# Shaping a nanobody for a clostridial thiamine-binding protein domain

An isoleucine right after a pair of aspartates offers a greasy foothold in a largely acidic, helical site. The site belongs to the target, a thiamine-binding protein domain-containing protein from Clostridia. Every structure and binding effect described here is predicted by computation, not measured.

Target sequence: MCSVEKITSCQISFTPIGSVEYLSEIRQVLDIIKDSGLEYDVGTISTVVIGGKDRVFKLISDIYEAMDDICNFTIDVKISNLCGCGK

Starting nanobody: QLQLVETGGGLVKPGGSLRLSCVVSGFPVRYYILAWVRQAPGKELEWVSSIFAYEGTIYYEDSVKGRFTISTDNAKNTLYLQMSSLKPEDTAVYYCARARRRDIRDVSKFRHWGQGTQVTVSS

Co-folded model of the target and the binder:
């Protein structure tokens, strides 16, 4: 059941480009997601994050800003107002 | 939005100590690569030290090794520069700034500069 708060779900896939330390860079992104305090679930090729809209968008921005200092990358995001909580 | 604010400057005698602080807002300090840079009167910007706390890497310019210590405090989200054995040639405005992994000591590539704090080492 979705709460009375606006809940946003986001699938995030971070791909470092041309990096020999790509596992370390992926781990850094996962640590940033963990530190956000949002509910998350780490999958094989992406991580799903659930939380308030502003916090989810801030997390996406935070990942970009932090990793912009570290490596070249792409970030693929799928963002939805369908929270998956209607079970 | 990332903001960097330096404090802790002042007048100190040669041989003295001073700790500079750079309060970081907007994002946890441990995920940034952060640097101290100084500019003496009439001189160009000089890189002093850089830290990437997430990886535990620290770099110093040769003239400050053994006298200056860079560190972070995650709880206060603050970058520090502990300066010891201060000399008149350490007199400068000290800035904190954001660096990149590829350009850890290249001041021309740094961004998000604070406004600076004056350190004066004088009798």
């Amino acid at each position: 059941m979705c709460s009375v708060e606006k809940i946003t779900s986001c699938q995030i896939s971070f791909t470092p480009i041309g990096s020999v330390e790509y596992l370390s860079e992926i781990r850094q992104v996962l640590d940033i997601i963990k530190d956000s305090g949002l509910e998350y679930d780490v999958g094989t090729i992406s991580t799903v994050v659930i939380g308030g809209k502003d916090r989810v968008f801030k997390l996406i921005s935070d990942i970009y800003e932090a990793m912009d200092d570290i490596c070249n990358f792409t970030i693929d995001v799928k963002i939805s107002n369908l929270c998956g909580c209607g079970k | 939005q990332l903001q960097l604010v330096e404090t802790g400057g002042g007048l100190v005698k040669p041989g003295g100590s001073l700790r500079l602080s750079c309060v970081v807002s907007g994002f946890p300090v441990r995920y940034y690569i952060l640097a101290w840079v100084r500019q003496a009167p009439g001189k160009e910007l000089e890189w002093v030290s850089s830290i990437f706390a997430y990886e535990g890497t620290i770099y110093y310019e040769d003239s400050v090794k053994g006298r200056f210590t860079i560190s972070t405090d995650n709880a206060k989200n603050t970058l520090y520069l502990q300066m010891s054995s201060l000399k008149p040639e350490d007199t400068a405005v000290y800035y904190c700034a954001r660096a990149r992994r590829r350009d850890i000591r290249d001041v021309s590539k740094f961004r998000h500069w604070g406004q600076g704090t004056q350190v004066t080492v004088s009798s």

Residues are numbered sequentially along each chain, not by an antibody scheme. At the outset, the binder's CDR1 loop lies across the target's I32, D35, D62 and A66. CDR2 reaches target Q28, D31 and the isoleucine, I70, while CDR3 arginines meet target E25, E65, D68 and D69. Each variant is made from the best design so far and compared with it.

## 1. What does R101→Y do in CDR3?

Predicted affinity is lower, so the starting design stays. Like the arginine, the tyrosine rests against target I70 and makes a backbone hydrogen bond with target D69, but the salt bridge to target E25 is gone. A bulky, neutral ring may be a poor substitute at this acidic edge.

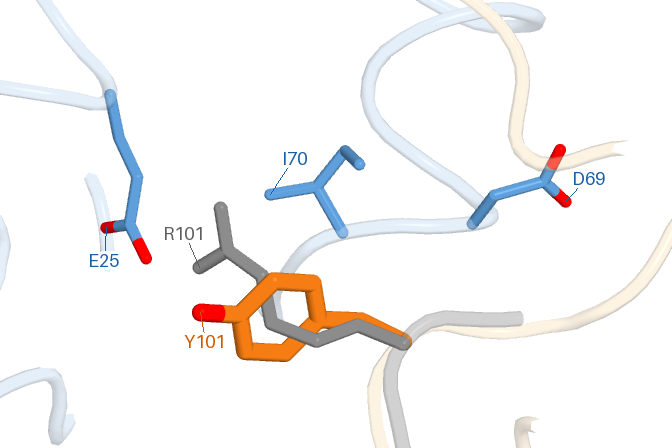
R101→Y, with the old side chain in gray, the new one in orange and target E25, D69 and I70 in blue. Throughout, dashed lines are the polar contacts of just the one model drawn; the text counts only contacts that most of the models share.

## 2. How does Y31→W fare in CDR1?

The modelled interaction gets stronger, and the swap is kept. Tryptophan gives up the tyrosine's hydrogen bonds to target D35 and the target D31 backbone. It still covers target Q28, D31, I32 and D35, and also reaches A66. The broader ring probably gains more in packing than it loses in hydrogen bonding.

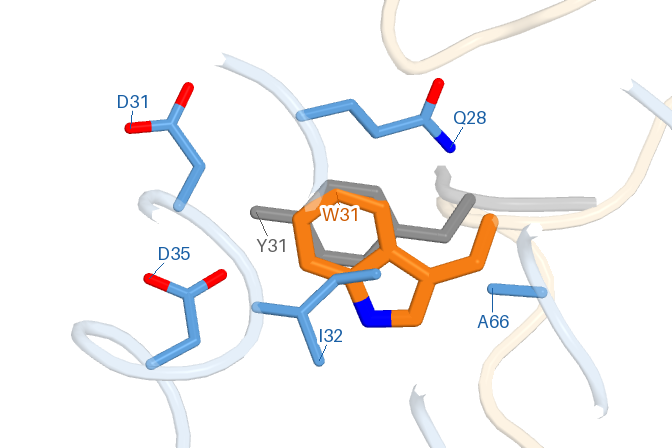
Y31→W among target Q28, D31, I32, D35 and A66.

## 3. What comes of combining R30→N, Y54→D and R101→Y?

Predicted affinity is much lower, and the variant is dropped. It has no reliable modelled position, so its contacts are unknown. Beforehand, binder R30 and R101 pair with target D35 and E21, while binder Y54 hydrogen-bonds to target D31. Removing positive charges and adding a negative one plausibly clashes with this acidic surface.

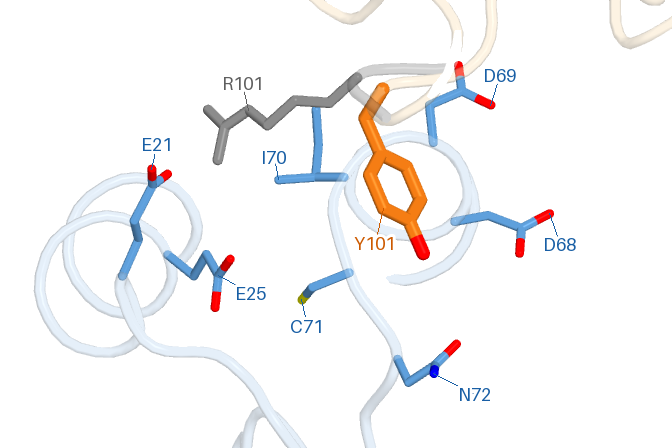
R101→Y, with the variant laid onto the earlier design's pose, near target E21, E25, D69 and I70.

## 4. What if Y54→T comes with R102→T?

The modelled interaction gets much weaker, and neither swap is kept. In CDR2, T54 hydrogen-bonds to target Q28 but loses the tyrosine's packing on target Q28 and D31 and its bond to D31. Binder W31 also slips off those residues, despite gaining contacts elsewhere. In CDR3, T102 loses only a faint touch on target G18 and S19. The missing ring seems the likelier cause, though it is not tested alone.

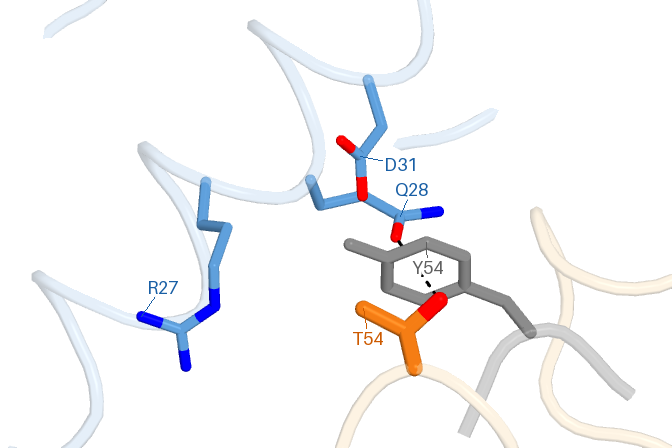
Y54→T beside target R27, Q28 and D31.

## 5. How does the binder respond to F52→N?

Predicted affinity is about the same, and the best design so far keeps its phenylalanine. That CDR2 ring leans on target I70, whereas asparagine finds no lasting contact. Binder R101 gains a hydrogen bond to the target I70 backbone, which may offset the loss, or the ring may simply contribute little.

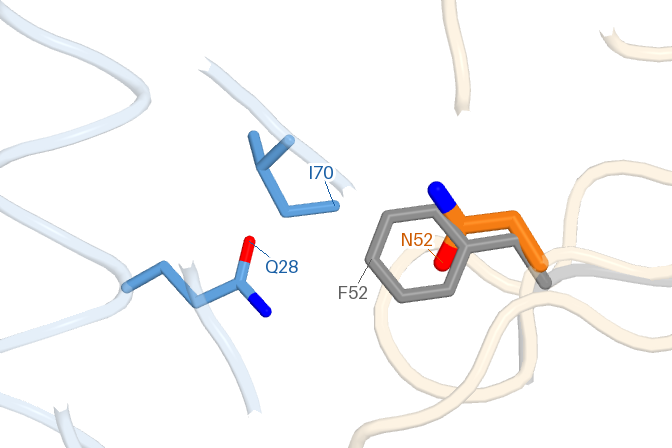
F52→N with target Q28 and I70.

## 6. What do E55→L, T57→R and I58→K do together?

Predicted affinity is higher, and all three CDR2 swaps carry forward. None of the old residues steadily contacts the target. Now R57 forms a salt bridge with target E21, L55 grazes target E21 and S24, and K58 stays free. Binder Y32 and Y54 gain hydrogen bonds to the target's backbone, while binder R98 loses one. The new salt bridge and a more positive loop probably suit the acidic site, but the credit belongs to the group.

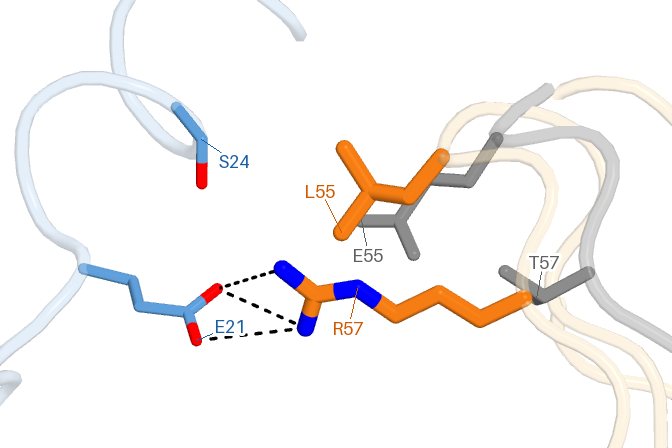
E55→L and T57→R near target E21 and S24.

## 7. Where do W31→Q, L55→H and R111→K lead?

They make the modelled interaction much weaker and are discarded. Before the swaps, binder W31 spreads over the helix around target I32, binder L55 hardly meets the target, and R111 in CDR3 pairs with target D68. The variant cannot be placed with confidence. Trading a broad ring for a polar amide is a reasonable suspect, though the other swaps may contribute.

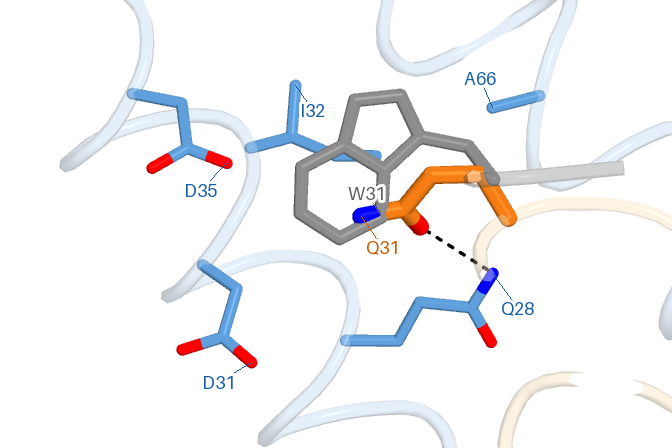
W31→Q with target Q28, D31, I32, D35 and A66.

## 8. What happens with W31→M alone?

Predicted affinity is far lower, so tryptophan stays. Methionine keeps the backbone hydrogen bond to target Q28 and lies against target Q28, D31 and I32, but misses D35. Neighbouring binder Y32 loses its hold on target E65 and A66, although binder F27 and R98 gain contacts. A flexible hydrophobic chain apparently cannot replace a wide, rigid ring.

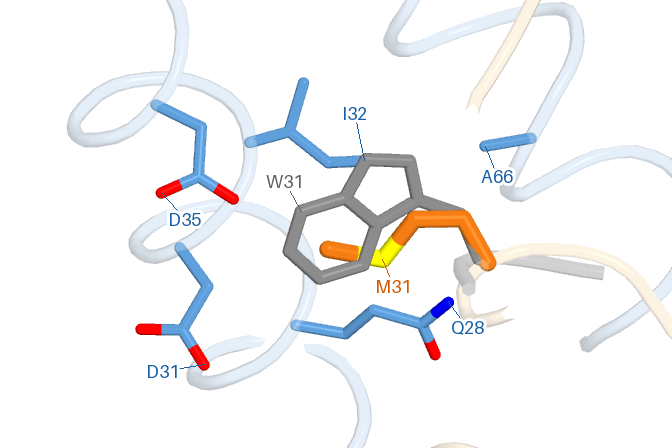
W31→M facing target Q28, D31, I32, D35 and A66.

## 9. How does the pair Y54→T and R100→K fare?

The modelled interaction weakens sharply, and the pair is set aside. Binder Y54 normally packs and hydrogen-bonds with target Q28 and D31, while R100 in CDR3 bonds to target D68 and rests on D69. No trustworthy arrangement emerges for the variant. Lysine preserves the charge, so the lost ring may matter more, but the effects cannot be separated.

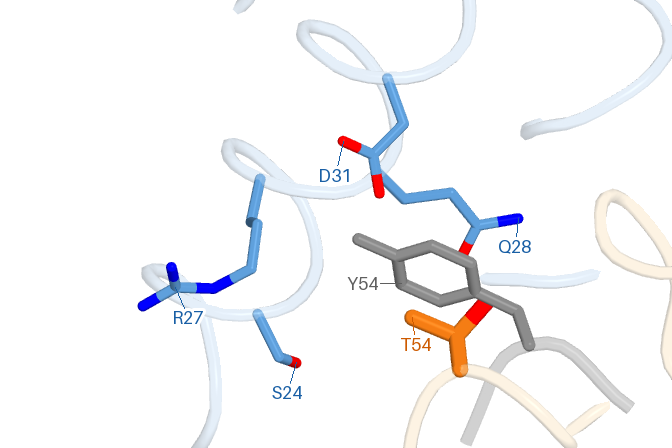
Y54→T near target S24, R27, Q28 and D31.

## 10. What about Y54→W with R101→L?

Predicted affinity is much lower, and neither is adopted. W54 still contacts target Q28 and D31 and adds R27, but lacks the hydrogen bond to the Q28 backbone. L101 retains its contacts with target D69 and I70 while losing salt bridges to E21 and E25. In CDR1, binder W31 and Y32 lose contacts as F27 gains some. Either the larger ring or the greasy leucine near acidic groups could be responsible.

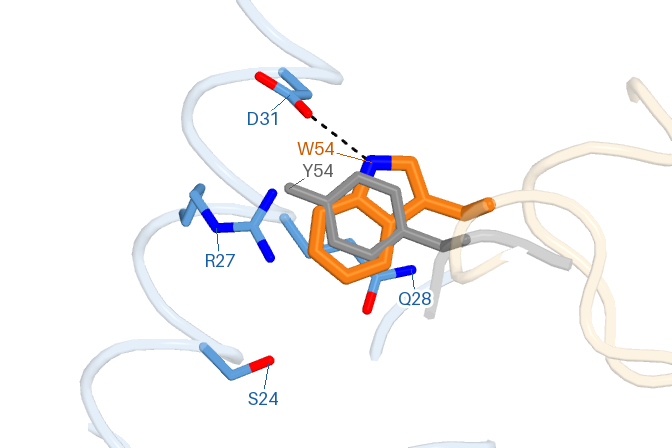
Y54→W alongside target S24, R27, Q28 and D31.

## 11. What follows from F52→N, Y54→F and R98→L?

A much weaker modelled interaction follows, leaving the best design so far unchanged. The variant's placement is too uncertain to read contacts from. Chemically, F54 lacks tyrosine's hydrogen-bonding hydroxyl, and L98 in CDR3 cannot keep the arginine's salt bridge to target D69. Since F52→N alone changes little in an earlier design, suspicion falls on the other two.

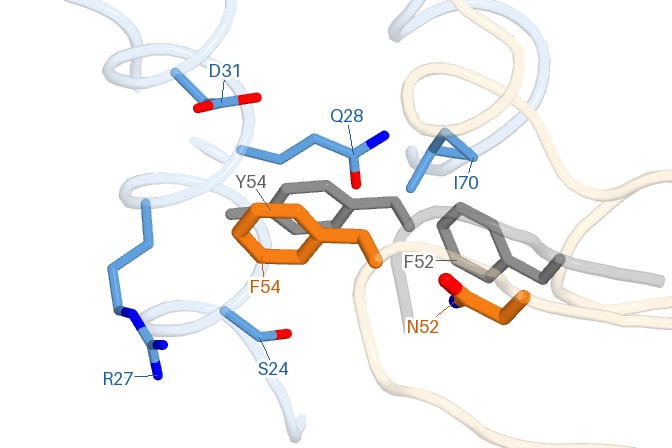
Y54→F and F52→N with target S24, R27, Q28, D31 and I70.

## 12. What is the effect of Y54→P, R100→I and R102→T?

Predicted affinity falls steeply, and the swaps are dropped. They remove the ring facing target Q28 and D31, the charge paired with target D68, and an arginine that brushes target N72. Proline may also distort CDR2. With no dependable model of this complex, the cause remains open.

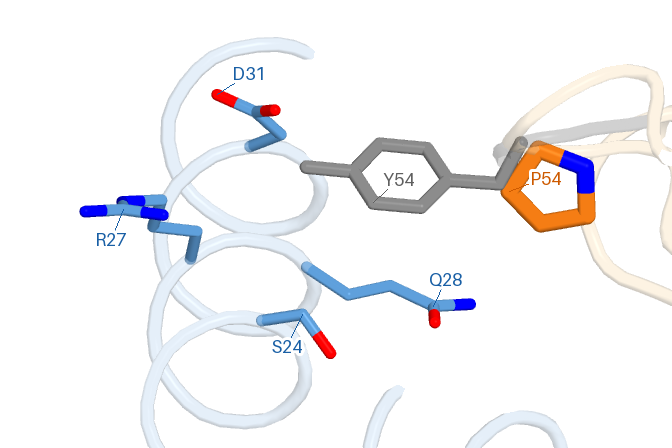
Y54→P, with the variant laid onto the earlier design's pose, near target S24, R27, Q28 and D31.

## 13. How do Y32→L and F52→D play out?

The modelled interaction is essentially unchanged, and the variant is not taken up. In CDR1, Y32 sits against target E65 and A66 and bonds to the A66 backbone, whereas L32 only skims target D69. Binder D52 loses touch with target I70, and some polar contacts to target Q28 and D68 also go. Binder F27 settles onto target D62, E65 and A66, which may compensate.

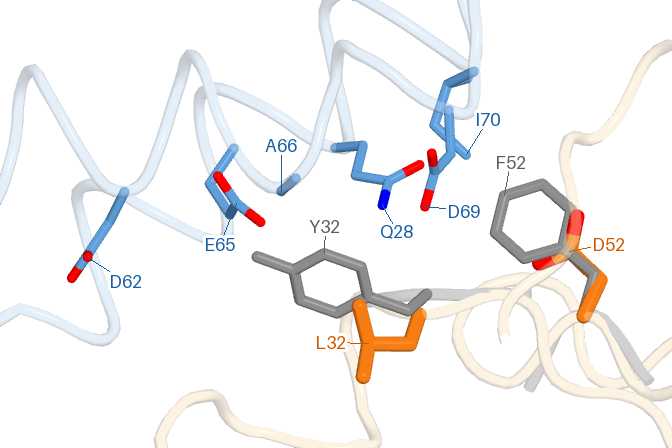
Y32→L and F52→D with target E65, A66, D69 and I70.

## 14. What does W31→I change?

It makes predicted affinity far lower, so tryptophan remains. The ring spans target Q28, D31, I32 and D35, while the isoleucine variant finds no convincing position on the target. A short, branched side chain probably cannot cover this patch, however hydrophobic it is.

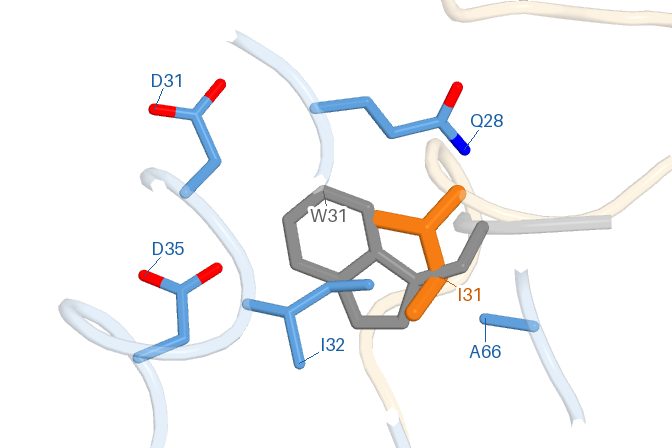
W31→I among target Q28, D31, I32, D35 and A66.

## 15. What if Y32→L is paired with V107→P?

The modelled interaction gets stronger, and both swaps are kept. L32 again leaves target E65 and A66 for a light touch on D69, and binder F27 packs against target D62, E65 and A66. Binder W31 and Y54 lose hydrogen bonds to target Q28. Position 107 in CDR3 has no steady target contact before or after, so the contacts do not explain the gain. Proline might stiffen the loop, but it is not tested alone.

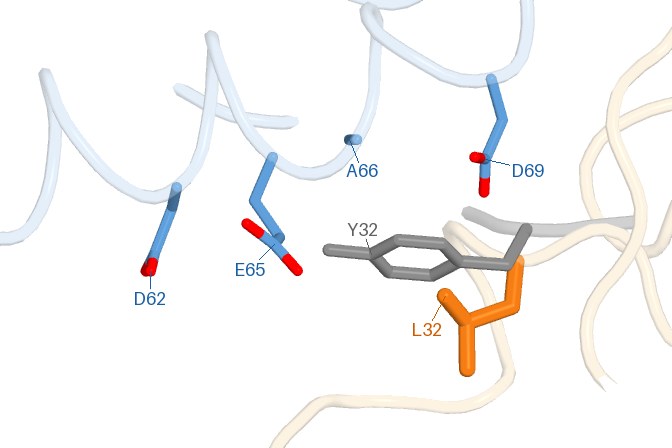
Y32→L near target D62, E65, A66 and D69.

## 16. How does W31→F compare?

Predicted affinity is lower, and the swap is not kept. Phenylalanine still covers target Q28, D31, I32 and D35 but falls short of A66. The smaller ring's reduced reach is a likely cause, even though binder Y54 gains a hydrogen bond to the target R27 backbone.

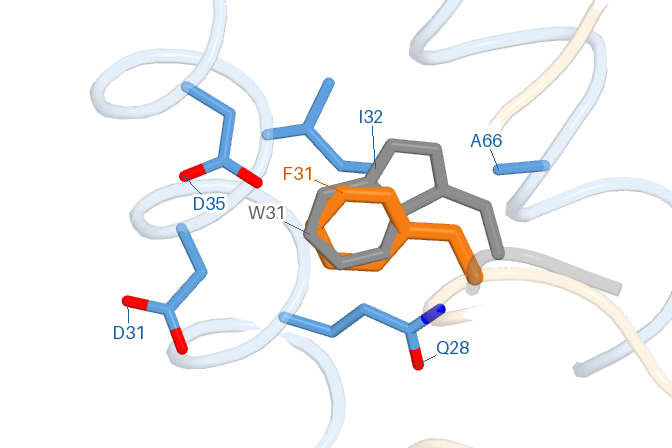
W31→F beside target Q28, D31, I32, D35 and A66.

## 17. What do R101→N and R111→K do to CDR3's binding?

Predicted affinity holds about level, and the arginines stay. N101 loses salt bridges to target E21 and E25, keeps its contacts with target D69 and I70, and adds a hydrogen bond to the I70 backbone. K111 trades salt bridges with target D68 and D69 for a glancing contact, and binder R100 loses its bridge to target D68. These ion pairs may be worth little in water, or the new hydrogen bond may offset them.

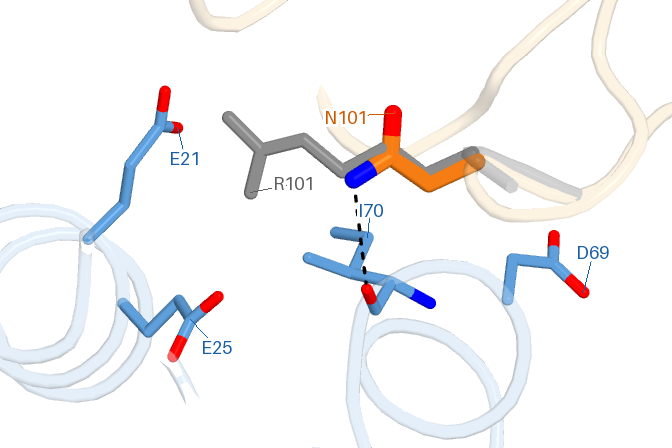
R101→N with target E21, E25, D69 and I70.

## 18. What results from R98→K?

The modelled interaction gets weaker, so arginine is retained. R98 forms salt bridges with target E65 and D69 and hydrogen-bonds to the E65 backbone, while lysine engages only D69. Binder R100 also loses its bonds to target D68. Because the charge is unchanged, arginine's reach and forked hydrogen-bonding tip probably make the difference.

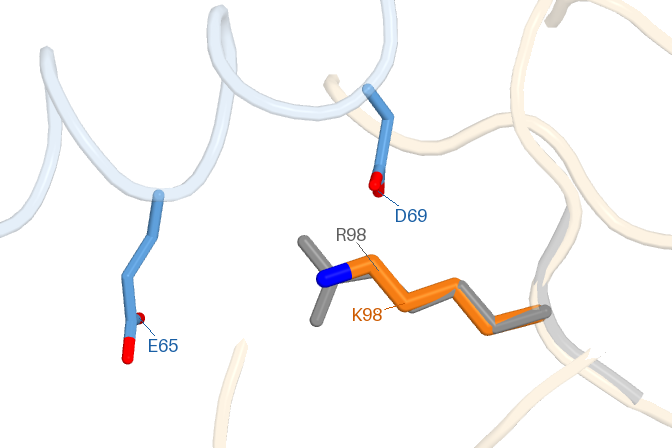
R98→K with target E65 and D69.

## Which design comes out best?

Variant 15 does, with much higher predicted affinity than the starting nanobody and a confidently modelled interface. It carries Y31→W, Y32→L, E55→L, T57→R, I58→K and V107→P.

Final sequence: QLQLVETGGGLVKPGGSLRLSCVVSGFPVRWLILAWVRQAPGKELEWVSSIFAYLGRKYYEDSVKGRFTISTDNAKNTLYLQMSSLKPEDTAVYYCARARRRDIRDPSKFRHWGQGTQVTVSS

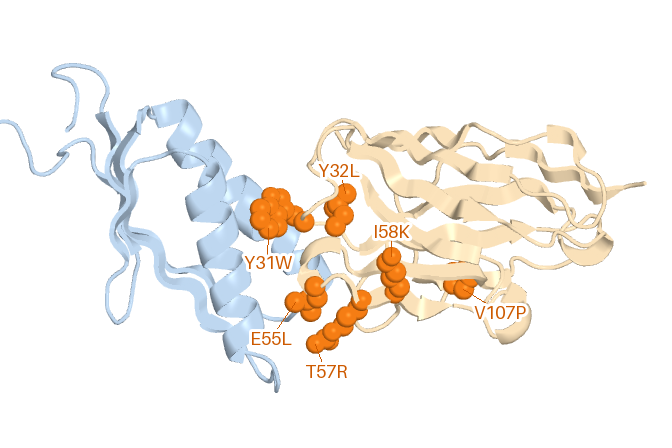
The whole final complex, with the target in pale blue, the binder in pale orange and side chains that differ from the start as orange spheres.

## What does this target want from a binder?

The predictions favor aromatic packing flanked by positive charge. Binder position 31 does best with tryptophan, reaching from the helix around target I32 across to A66. Smaller rings do worse, and methionine or isoleucine much worse. Tyrosine appears preferred at binder position 54, against target Q28 and D31, although every replacement comes with other swaps. Binder F27 and R30 add packing and a salt bridge, but neither is tested alone.

Among the charges, the predictions most clearly favor arginine at binder position 98, between target E65 and D69. They also favor a more positive CDR2, including R57 opposite target E21. Binder R100 meets target D68, though its own contribution is unresolved. There is more freedom at binder position 52, and positions 101 and 111 tolerate asparagine and lysine together.

The predictions argue against shrinking the binder's ring at 31, using lysine at 98 or placing tyrosine at 101. Less directly, they also discourage replacing its Y54.